# Design review: an antibody Fv against a putative phage protein

The target is a putative phage protein from Hyphomicrobiales.

Target sequence: MSAVTLALAKAHMNIDGTADDELIQLYIDAAETFVGNYIGKPLADLDPMPDDLKLAVLKLVAFYYEQREAVAFGITMQIAPYGVTSIANSYRENWFGEDGE

Starting Fv, numbered sequentially along each chain: VH: QVQLVQSGAEVKKPGASVKVSCKASGYTFTLLFIHWVRQAPGQGLEWMGYIDPRKGRTKYHQNFKDRVTMTRDTSISTAYMELSRLRSDDTAVYYCARESPPSPGFDYLEYWGQGTTVTVSS VL: DIVMSQSPSSLSASVGDRVTITCKSSQSLYFEYFDINLLAWYQQKPGKSPKLLIYWASTRESGVPDRFSGSGSGTDFTLTISSLQPEDFATYYCQQSYEGITFGQGTKLEIK

Backbone model:
């Protein structure tokens, strides 16, 4: 029932320390913004956030964390995480008929 | 509020080097890349490269690879661009710019410094 | 490098006019996996730094008036100003980030 937490993201990536917590939180915020823009609705408006959207966000966070230096220049984009937009697409179809939830 | 403040104007002779600074404030300096872009008088924008302030890793455009060095000092939240073996056609305004937060396609440049005019004349 | 070609190089217009600026890339900027086009638009006034207007071809940056809109996909992109205001007279640049960073040569918009 909630947005992706820092603890959940660290568990997904198998990260034990706190040195990168601010960086990982930035990636969580960015990933939730991207998925929200993609589906046309802020993820904060979903209560609870569906588990498959949480997975899409987690996949994107892991992608940002692993590929920091190369994300913007083509090679990293070509290896983008499988399943992010395929999961999110079903929620795009839902918002066409149900505005204002 | 995010702010990038650059060092003052420079006048150099051909063959010299110039080092421009870019002091960042309003966010955690190590989180986001700093890019360098120049603009010759009356001309368009030319991307030179970037630095990851966290690790110090850089990527340079091929046109500058042999002459540019980008560095940073995290203790004072400052990025640097040094261009060596200056020529008259290096006369330009040099900008630092911070990228947007990470997302697919995040190499758009959300905040810009005020620019540093470098004049190379014999 | 991906070549970015803008047209026109300059134009004159009056306050209240609808203005269209185009940008063409030498190869597609569409990134299928995220369903986005890696194209941004910037505004630059004389003596000032560039200001980001539009990213992902059509998304307005926070604080940008809704009279600015972006459209297009693949290789052909358009910036539209629906009702020109006095503060909109500037030079406009497109930028790709599909492979490295390349800017268009600019479009100077002047008051008639």
């Amino acid at each position: 029932m909630s947005a992706v937490t820092l603890a959940l993201a660290k568990a997904h990536m198998n990260i034990d320390g706190t040195a990168d917590d601010e960086l990982i939180q930035l990636y969580i915020d960015a990933a939730e913004t991207f998925v929200g823009n993609y589906i046309g609705k802020p993820l904060a408006d979903l209560d609870p956030m569906p588990d498959d959207l949480k997975l899409a966000v987690l996949k994107l966070v892991a992608f940002y964390y692993e590929q920091r230096e190369a994300v913007a220049f083509g090679i990293t984009m070509q290896i983008a995480p499988y399943g992010v937009t395929s999961i999110a697409n079903s929620y795009r179809e839902n918002w066409f008929g149900e505005d204002g939830e | 509020q995010v702010q990038l403040v650059q060092s003052g104007a420079e006048v150099k002779k051909p063959g010299a080097s110039v080092k421009v600074s870019c002091k960042a404030s309003g966010y955690t300096f190590t989180l986001l890349f700093i890019h360098w872009v120049r603009q010759a008088p009356g001309q368009g924008l030319e991307w030179m490269g970037y630095i990851d302030p966290r690790k110090g890793r850089t990527k340079y455009h091929q046109n500058f690879k042999d002459r540019v060095t980008m560095t940073r000092d995290t203790s004072i939240s400052t990025a640097y661009m040094e261009l060596s073996r200056l020529r008259s056609d290096d006369t330009a305004v040099y900008y630092c710019a911070r990228e947007s937060p990470p997302s697919p396609g995040f190499d758009y440049l959300e905040y810009w410094g005020q620019g540093t005019t470098v004049t190379v004349s014999s | 490098d991906i070549v970015m070609s803008q047209s026109p190089s300059s134009l004159s217009a009056s306050v209240g006019d609808r203005v269209t600026i185009t940008c063409k890339s030498s190869q597609s900027l569409y990134f299928e996996y995220f369903d986005i086009n890696l194209l941004a638009w910037y505004q630059q006034k004389p003596g000032k730094s560039p200001k980001l207007l539009i990213y992902w071809a059509s998304t307005r940056e926070s604080g940008v008036p809704d009279r600015f809109s972006g459209s297009g996909s693949g290789t052909d992109f358009t910036l539209t100003i629906s009702s020109l205001q006095p503060e909109d007279f500037a030079t406009y640049y497109c930028q790709q980030s599909y492979e490295g960073i390349t800017f268009g040569q600019g479009t100077k918009l002047e008051i008639k």

All structures and binding outcomes here are computer predictions, not measurements.

## Trial 1

Heavy p.Thr30Ala + heavy p.Asp107Glu + light p.Asp35Asn is expected to make little difference, so the starting design remains the baseline. Heavy Ala30 keeps the hydrogen bond to target Arg68, which uses the binder's backbone. Heavy Glu107 loses contact with target Ala72. Light Asn35 trades a salt bridge to target Arg92 for hydrogen bonding and packing with Tyr38, which may compensate.

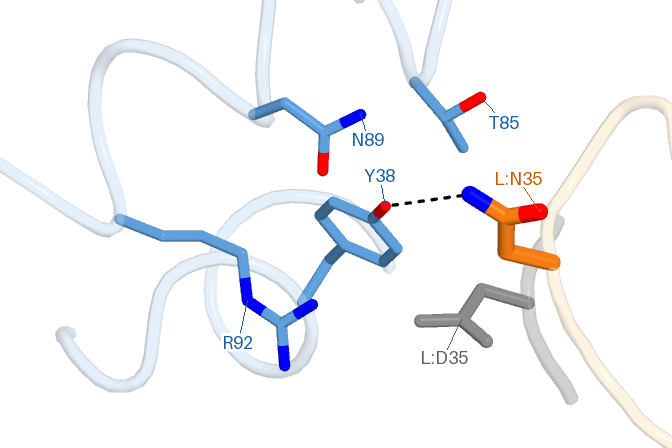
Light p.Asp35Asn near target Tyr38 and Arg92, with the old side chain gray, the new one orange and target residues blue. Throughout, dashed lines are the polar contacts of just the one model drawn; only those that persist from model to model count as bonds in the text.

## Trial 2

Heavy p.Tyr50Trp + heavy p.Ser103Asn + heavy p.Pro104Leu is expected to hurt and is dropped. Heavy Trp50 meets target Val71 instead of Phe73, while heavy Asn103 stays marginal. Heavy Leu104 keeps target Tyr64 but exchanges Phe34 for Gln67. Losing these aromatic partners, or proline's restraint on CDR-H3, could explain the decline.

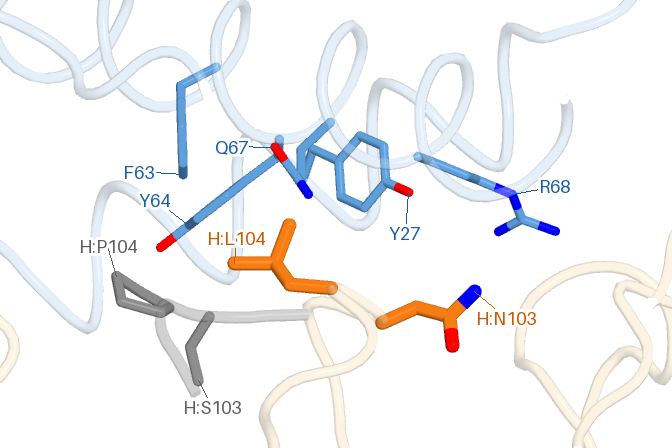
Heavy p.Pro104Leu + heavy p.Ser103Asn near target Tyr27, Tyr64 and Gln67, with the old binder laid onto the new pose.

## Trial 3

Heavy p.Tyr50Phe + heavy p.Ser103Glu is expected to hurt badly, and the baseline stands. Heavy Tyr50 originally rests against target Phe73, and heavy Ser103 grazes target Tyr64 and Val71. The variant cannot be placed reliably, so its contacts offer no explanation. Both the lost hydroxyl and a new charge beside nonpolar surface are possible causes.

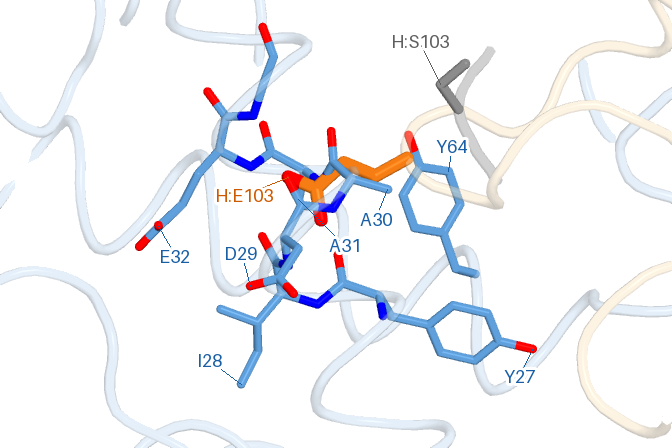
Heavy p.Ser103Glu laid onto the baseline pose, near target Tyr27, Ala30 and Tyr64.

## Trial 4

In CDR-H1, heavy p.Leu31Ile + heavy p.Phe33Met is expected to hurt and is not kept. Heavy Leu31 spans target Glu22, Leu23 and Leu26; isoleucine, which branches nearer the backbone, retains only Leu23 and the backbone hydrogen bond to Arg68. Heavy Met33 merely brushes target Arg68, where phenylalanine covers Arg68 and Glu69. The pose shifts, and thinner packing is a plausible cost.

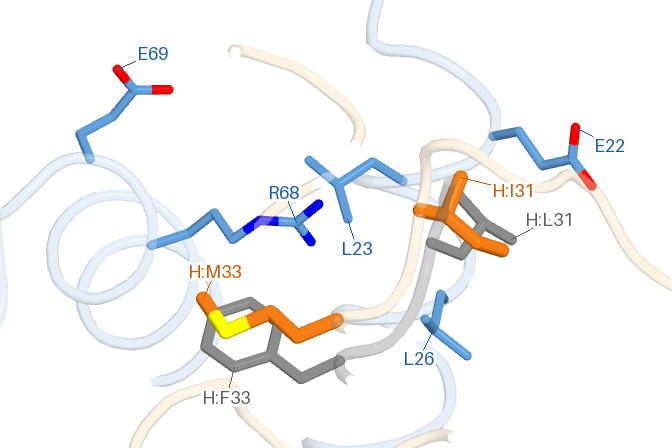
Heavy p.Leu31Ile + heavy p.Phe33Met beside target Glu22, Leu23, Leu26 and Arg68.

## Trial 5

Light p.Phe34Leu + light p.Glu99Ser is expected to help and becomes the baseline. In CDR-L1, Leu34 gives up target Ala80 but retains the hydrophobic patch of target Phe34, Leu60, Pro81 and Val84. Light position 99 has no stable contact before or after. The pose shifts, bringing heavy Pro101 onto target Leu26. A smaller side chain may seat the Fv better, though removing a negative charge could also contribute.

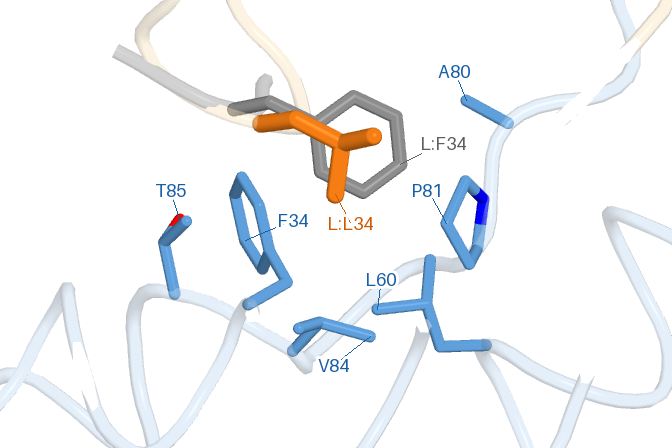
Light p.Phe34Leu among target Phe34, Leu60, Pro81 and Val84.

## Trial 6

With heavy p.Arg54Tyr + heavy p.Phe106Tyr, the change is expected to hurt, and neither mutation stays. Heavy Tyr54 hydrogen-bonds to target Asp20 and touches Leu23, but forfeits arginine's salt bridges to Asp20 and Glu69. As the pose shifts, heavy Tyr106 leaves target Phe63 and Tyr64. The acidic site may prefer a cation, and the aromatic site a ring without a hydroxyl.

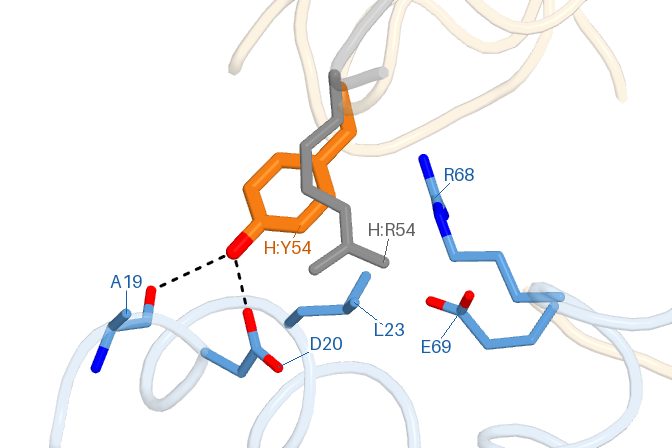
Heavy p.Arg54Tyr near target Asp20, Leu23 and Glu69.

## Trial 7

Heavy p.Gly105Ile + heavy p.Asp107Trp is expected to be neutral, leaving the baseline in place. Heavy Gly105 only skims target Gln67, whereas isoleucine reaches Phe63. Heavy position 107 finds no lasting partner with either side chain. Light Asp35 loses the hydrogen bond it makes to target Tyr38 in this baseline, perhaps offsetting the added packing.

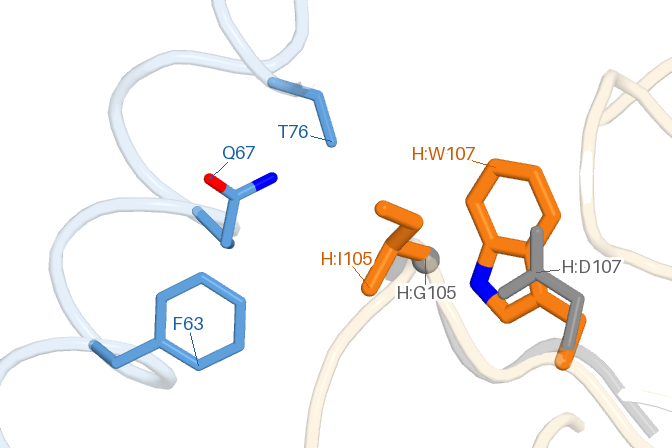
Heavy p.Gly105Ile + heavy p.Asp107Trp with target Phe63, Gln67 and Thr76.

## Trial 8

For heavy p.Pro101Leu + heavy p.Ser103Asn, predicted binding is about the same, and the pair is set aside. Heavy Leu101 preserves proline's contact with target Leu26, while heavy Asn103 loses serine's faint contacts. Heavy Pro104 moves from target Arg68 and Val71 to Tyr27, Ala30 and Tyr64. The loop appears to exchange one arrangement for a comparable one.

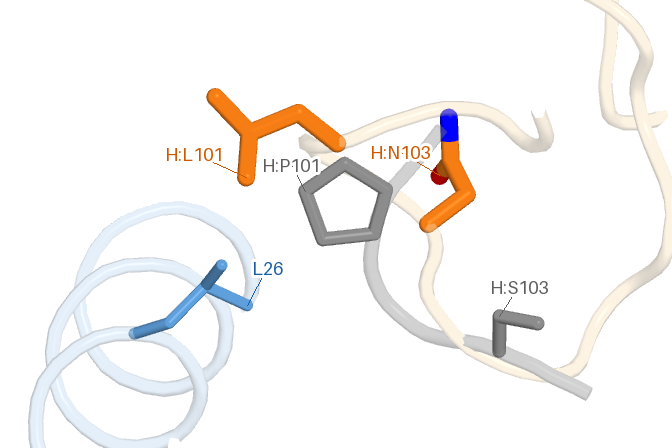
Heavy p.Pro101Leu + heavy p.Ser103Asn with target Leu26.

## Trial 9

Heavy p.Pro102Glu + heavy p.Gly105Ile is expected to help, and both mutations enter the baseline. Heavy Glu102 gives up proline's contact with target Tyr64 and only grazes Ala30. In a shifted pose, heavy Ile105 nestles among target Phe63, Tyr64, Gln67 and Arg68, covering surface that glycine cannot. The same isoleucine brings no net gain in trial 7, so its value may depend on its neighbors, perhaps on heavy position 102 vacating target Tyr64.

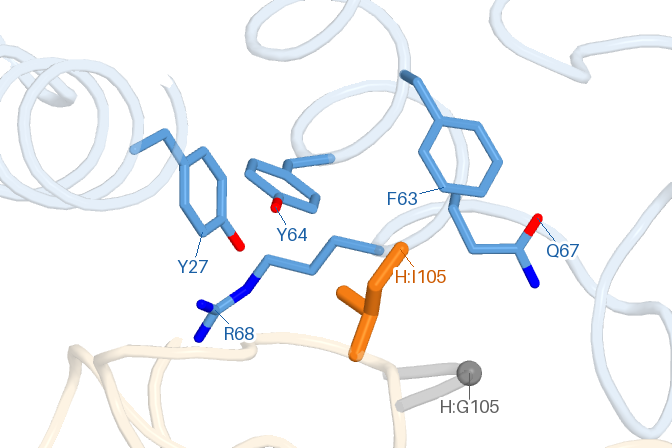
Heavy p.Gly105Ile beside target Phe63, Tyr64, Gln67 and Arg68.

## Trial 10

Heavy p.Asp52Trp + heavy p.Arg57Phe + heavy p.Pro101Ser is expected to hurt and is discarded. The new CDR-H2 aromatics find packing around target Ala72, but salt bridges disappear between heavy Asp52 and target Arg68, and between heavy Arg57 and target Glu69. Heavy Ser101 scarcely reaches target Leu26. The pose shifts and CDR-H1 loses its backbone hydrogen bonds to target Arg68. A new salt bridge to that arginine from heavy Glu99 seems insufficient compensation.

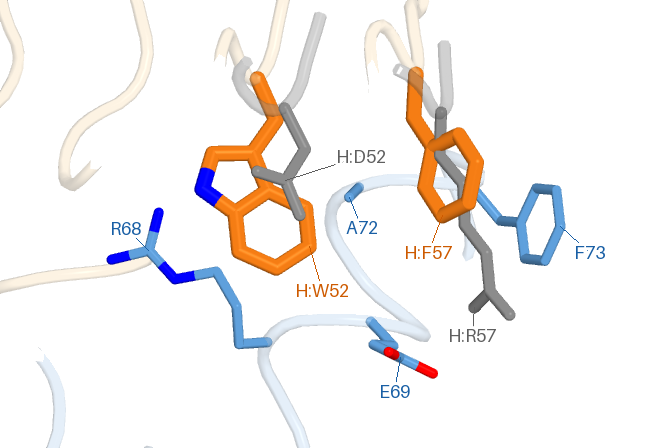
Heavy p.Arg57Phe + heavy p.Asp52Trp near target Arg68, Glu69, Ala72 and Phe73.

## Trial 11

Heavy p.Thr28Asn + heavy p.Ser103Ala + light p.Tyr33Val is expected to help, giving a new baseline. Heavy Asn28 preserves threonine's hydrogen bond to target Glu22, and heavy position 103 remains without a stable partner. Light Val33 releases target Met77, keeps Ala80, Pro81 and Tyr82, and gains a backbone hydrogen bond to Thr85. Heavy Phe106 also gains target Tyr64. The compact valine may let CDR-L1 settle closer, but its effect is not isolated.

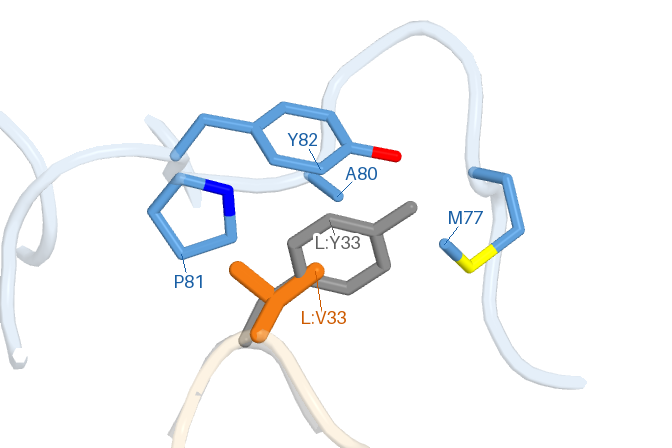
Light p.Tyr33Val beside target Met77, Ala80, Pro81 and Tyr82.

## Trial 12

Heavy p.Ile105Pro + light p.Ser99Asp is expected to hurt, so the baseline holds. Heavy Pro105 keeps target Tyr64 and Gln67 but loses Phe63 and Arg68, and heavy Phe106 slips off target Tyr64. Light position 99 skims target Phe73 and Gly74 either way. Reduced CDR-H3 packing is a likely cause, although the added charge may matter too.

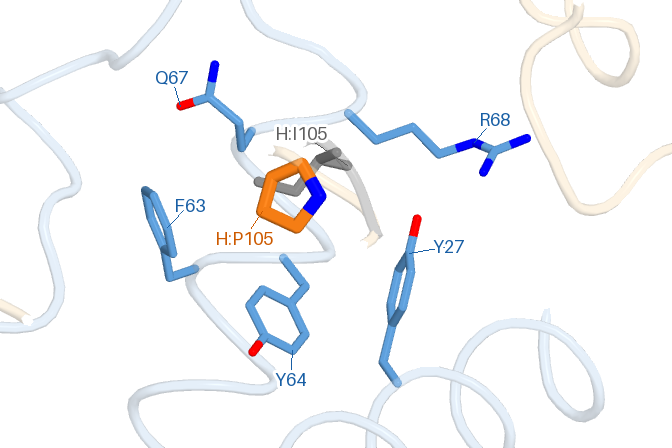
Heavy p.Ile105Pro near target Phe63, Tyr64, Gln67 and Arg68.

## Trial 13

Heavy p.Phe33Met + light p.Val33Ala is expected neither to help nor to hurt and is not adopted. Heavy Met33 maintains contact with target Arg68. Light Ala33 still lies against target Ala80, Pro81 and Tyr82 but loses the bond to Thr85, while light Phe31 gains target Pro81. Both positions seem tolerant here, which casts some suspicion on heavy Ile31 in trial 4, although the baselines differ.

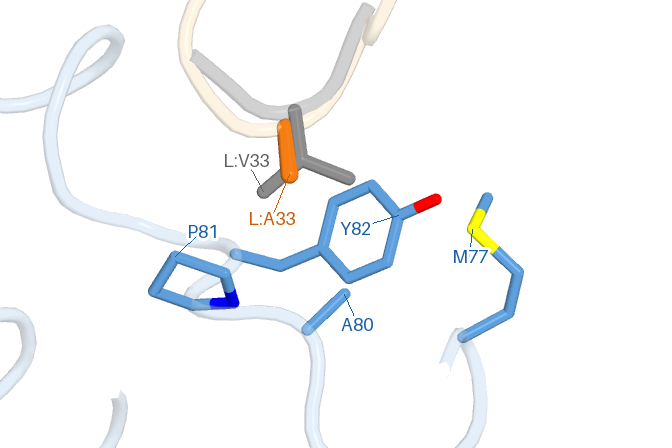
Light p.Val33Ala with target Ala80, Pro81 and Tyr82.

## Trial 14

Heavy p.Phe106Arg + light p.Asp35Leu is expected to hurt severely and is dropped. In the baseline, heavy Phe106 sits against target Phe63, Tyr64 and Ile75, and light Asp35 hydrogen-bonds to target Tyr38. No dependable pose emerges for the variant, so only chemistry suggests a reason: arginine brings charge to a hydrophobic patch, and leucine's side chain cannot hydrogen-bond.

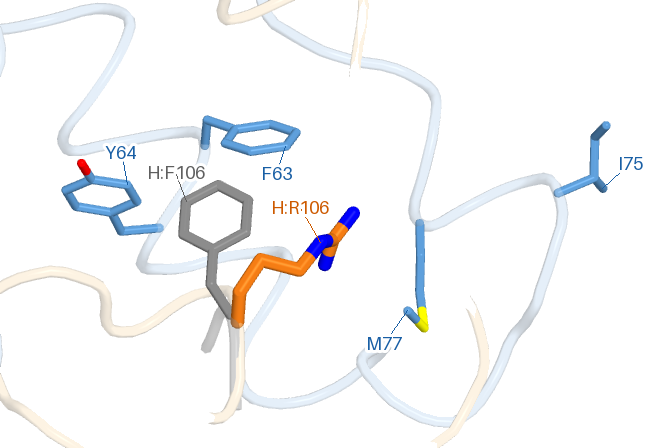
Heavy p.Phe106Arg with target Phe63, Tyr64, Ile75 and Met77.

## Trial 15

Heavy p.Leu32Ile + light p.Leu34Tyr is expected to hurt greatly; the baseline is retained. Heavy Ile32 keeps only a glancing contact with target Leu26, which heavy Leu31 loses as well. Light Tyr34 stays in its hydrophobic patch but swaps target Pro81 for Phe63. Looser CDR-H1 packing may be responsible, as may tyrosine's hydroxyl, since phenylalanine occupies this patch in the starting design.

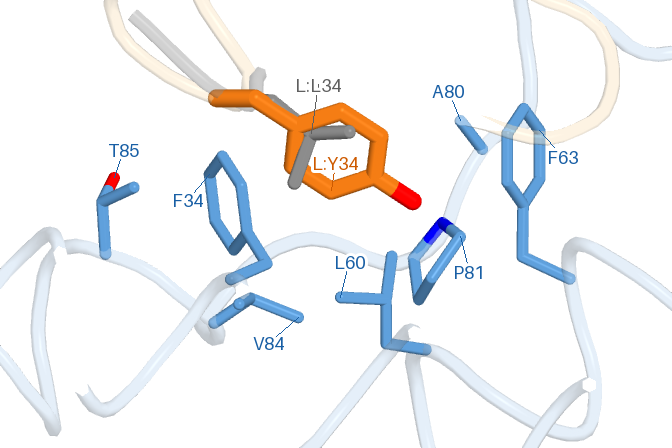
Light p.Leu34Tyr among target Phe34, Leu60, Phe63, Pro81 and Val84.

## Trial 16

Heavy p.Asp52Glu + heavy p.Phe106Ile is expected to hurt by a wide margin, and neither is carried forward. Heavy Glu52 loses the salt bridge to target Arg68 yet remains near the like-charged Glu69. Heavy Ile106 leaves target Phe63, Tyr64 and Ile75 for Val71. The pose shifts, and CDR-H1 loses its backbone bonds to target Arg68. Conserving charge and hydrophobicity appears insufficient when length and shape change.

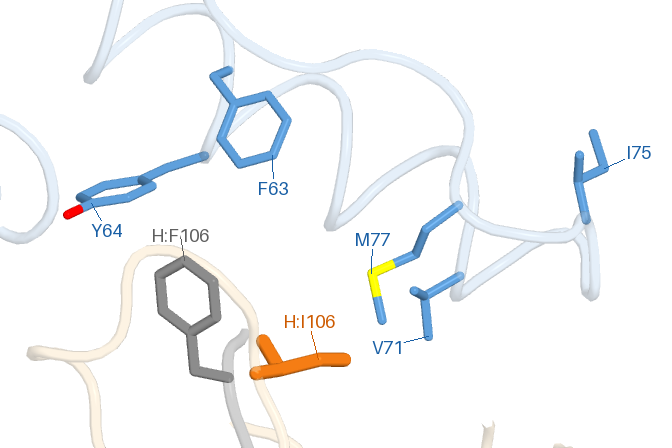
Heavy p.Phe106Ile near target Phe63, Tyr64, Val71 and Ile75.

## The final design

The best design is the baseline from trial 11, predicted to bind far better than the start, with a confidently modelled interface. It carries heavy p.Thr28Asn + heavy p.Pro102Glu + heavy p.Ser103Ala + heavy p.Gly105Ile + light p.Tyr33Val + light p.Phe34Leu + light p.Glu99Ser.

Final sequence: VH: QVQLVQSGAEVKKPGASVKVSCKASGYNFTLLFIHWVRQAPGQGLEWMGYIDPRKGRTKYHQNFKDRVTMTRDTSISTAYMELSRLRSDDTAVYYCARESPEAPIFDYLEYWGQGTTVTVSS VL: DIVMSQSPSSLSASVGDRVTITCKSSQSLYFEVLDINLLAWYQQKPGKSPKLLIYWASTRESGVPDRFSGSGSGTDFTLTISSLQPEDFATYYCQQSYSGITFGQGTKLEIK

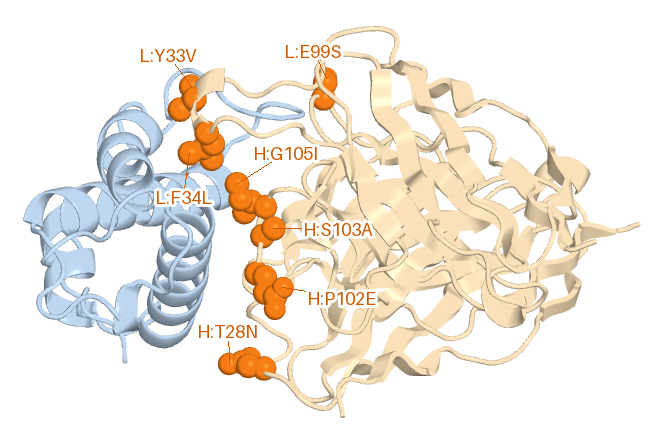
The whole final complex, with the target pale blue, the binder pale orange and side chains that differ from the start as orange spheres.

## What this target wants

Because every trial combines mutations, preferences at single positions are inferences. The predictions favor nonpolar side chains of fitting size: heavy Ile105 and Phe106 against target Phe63 and Tyr64, and heavy Leu31, Leu32, Pro101 and Pro104 around target Leu26. In CDR-L1, they favor light Leu34 among target Phe34, Leu60, Pro81 and Val84, with a small valine or alanine at light position 33.

They also favor matched polar partners: heavy Asp52 for target Arg68, heavy Arg54 for target Asp20, and heavy Arg57 for target Glu69. The backbone at heavy positions 30 and 31 bonds to target Arg68, and aspartate or asparagine at light position 35 suits target Tyr38. Heavy position 107 appears permissive.

The predictions disfavor aromatics in place of the charged CDR-H2 residues, isoleucine in place of the CDR-H1 leucines, proline at heavy position 105, and added polarity at heavy position 106 or light position 34. Both variants that replace heavy Tyr50 also fare worse, and even conservative mutations at heavy Asp52 and Phe106 warrant caution.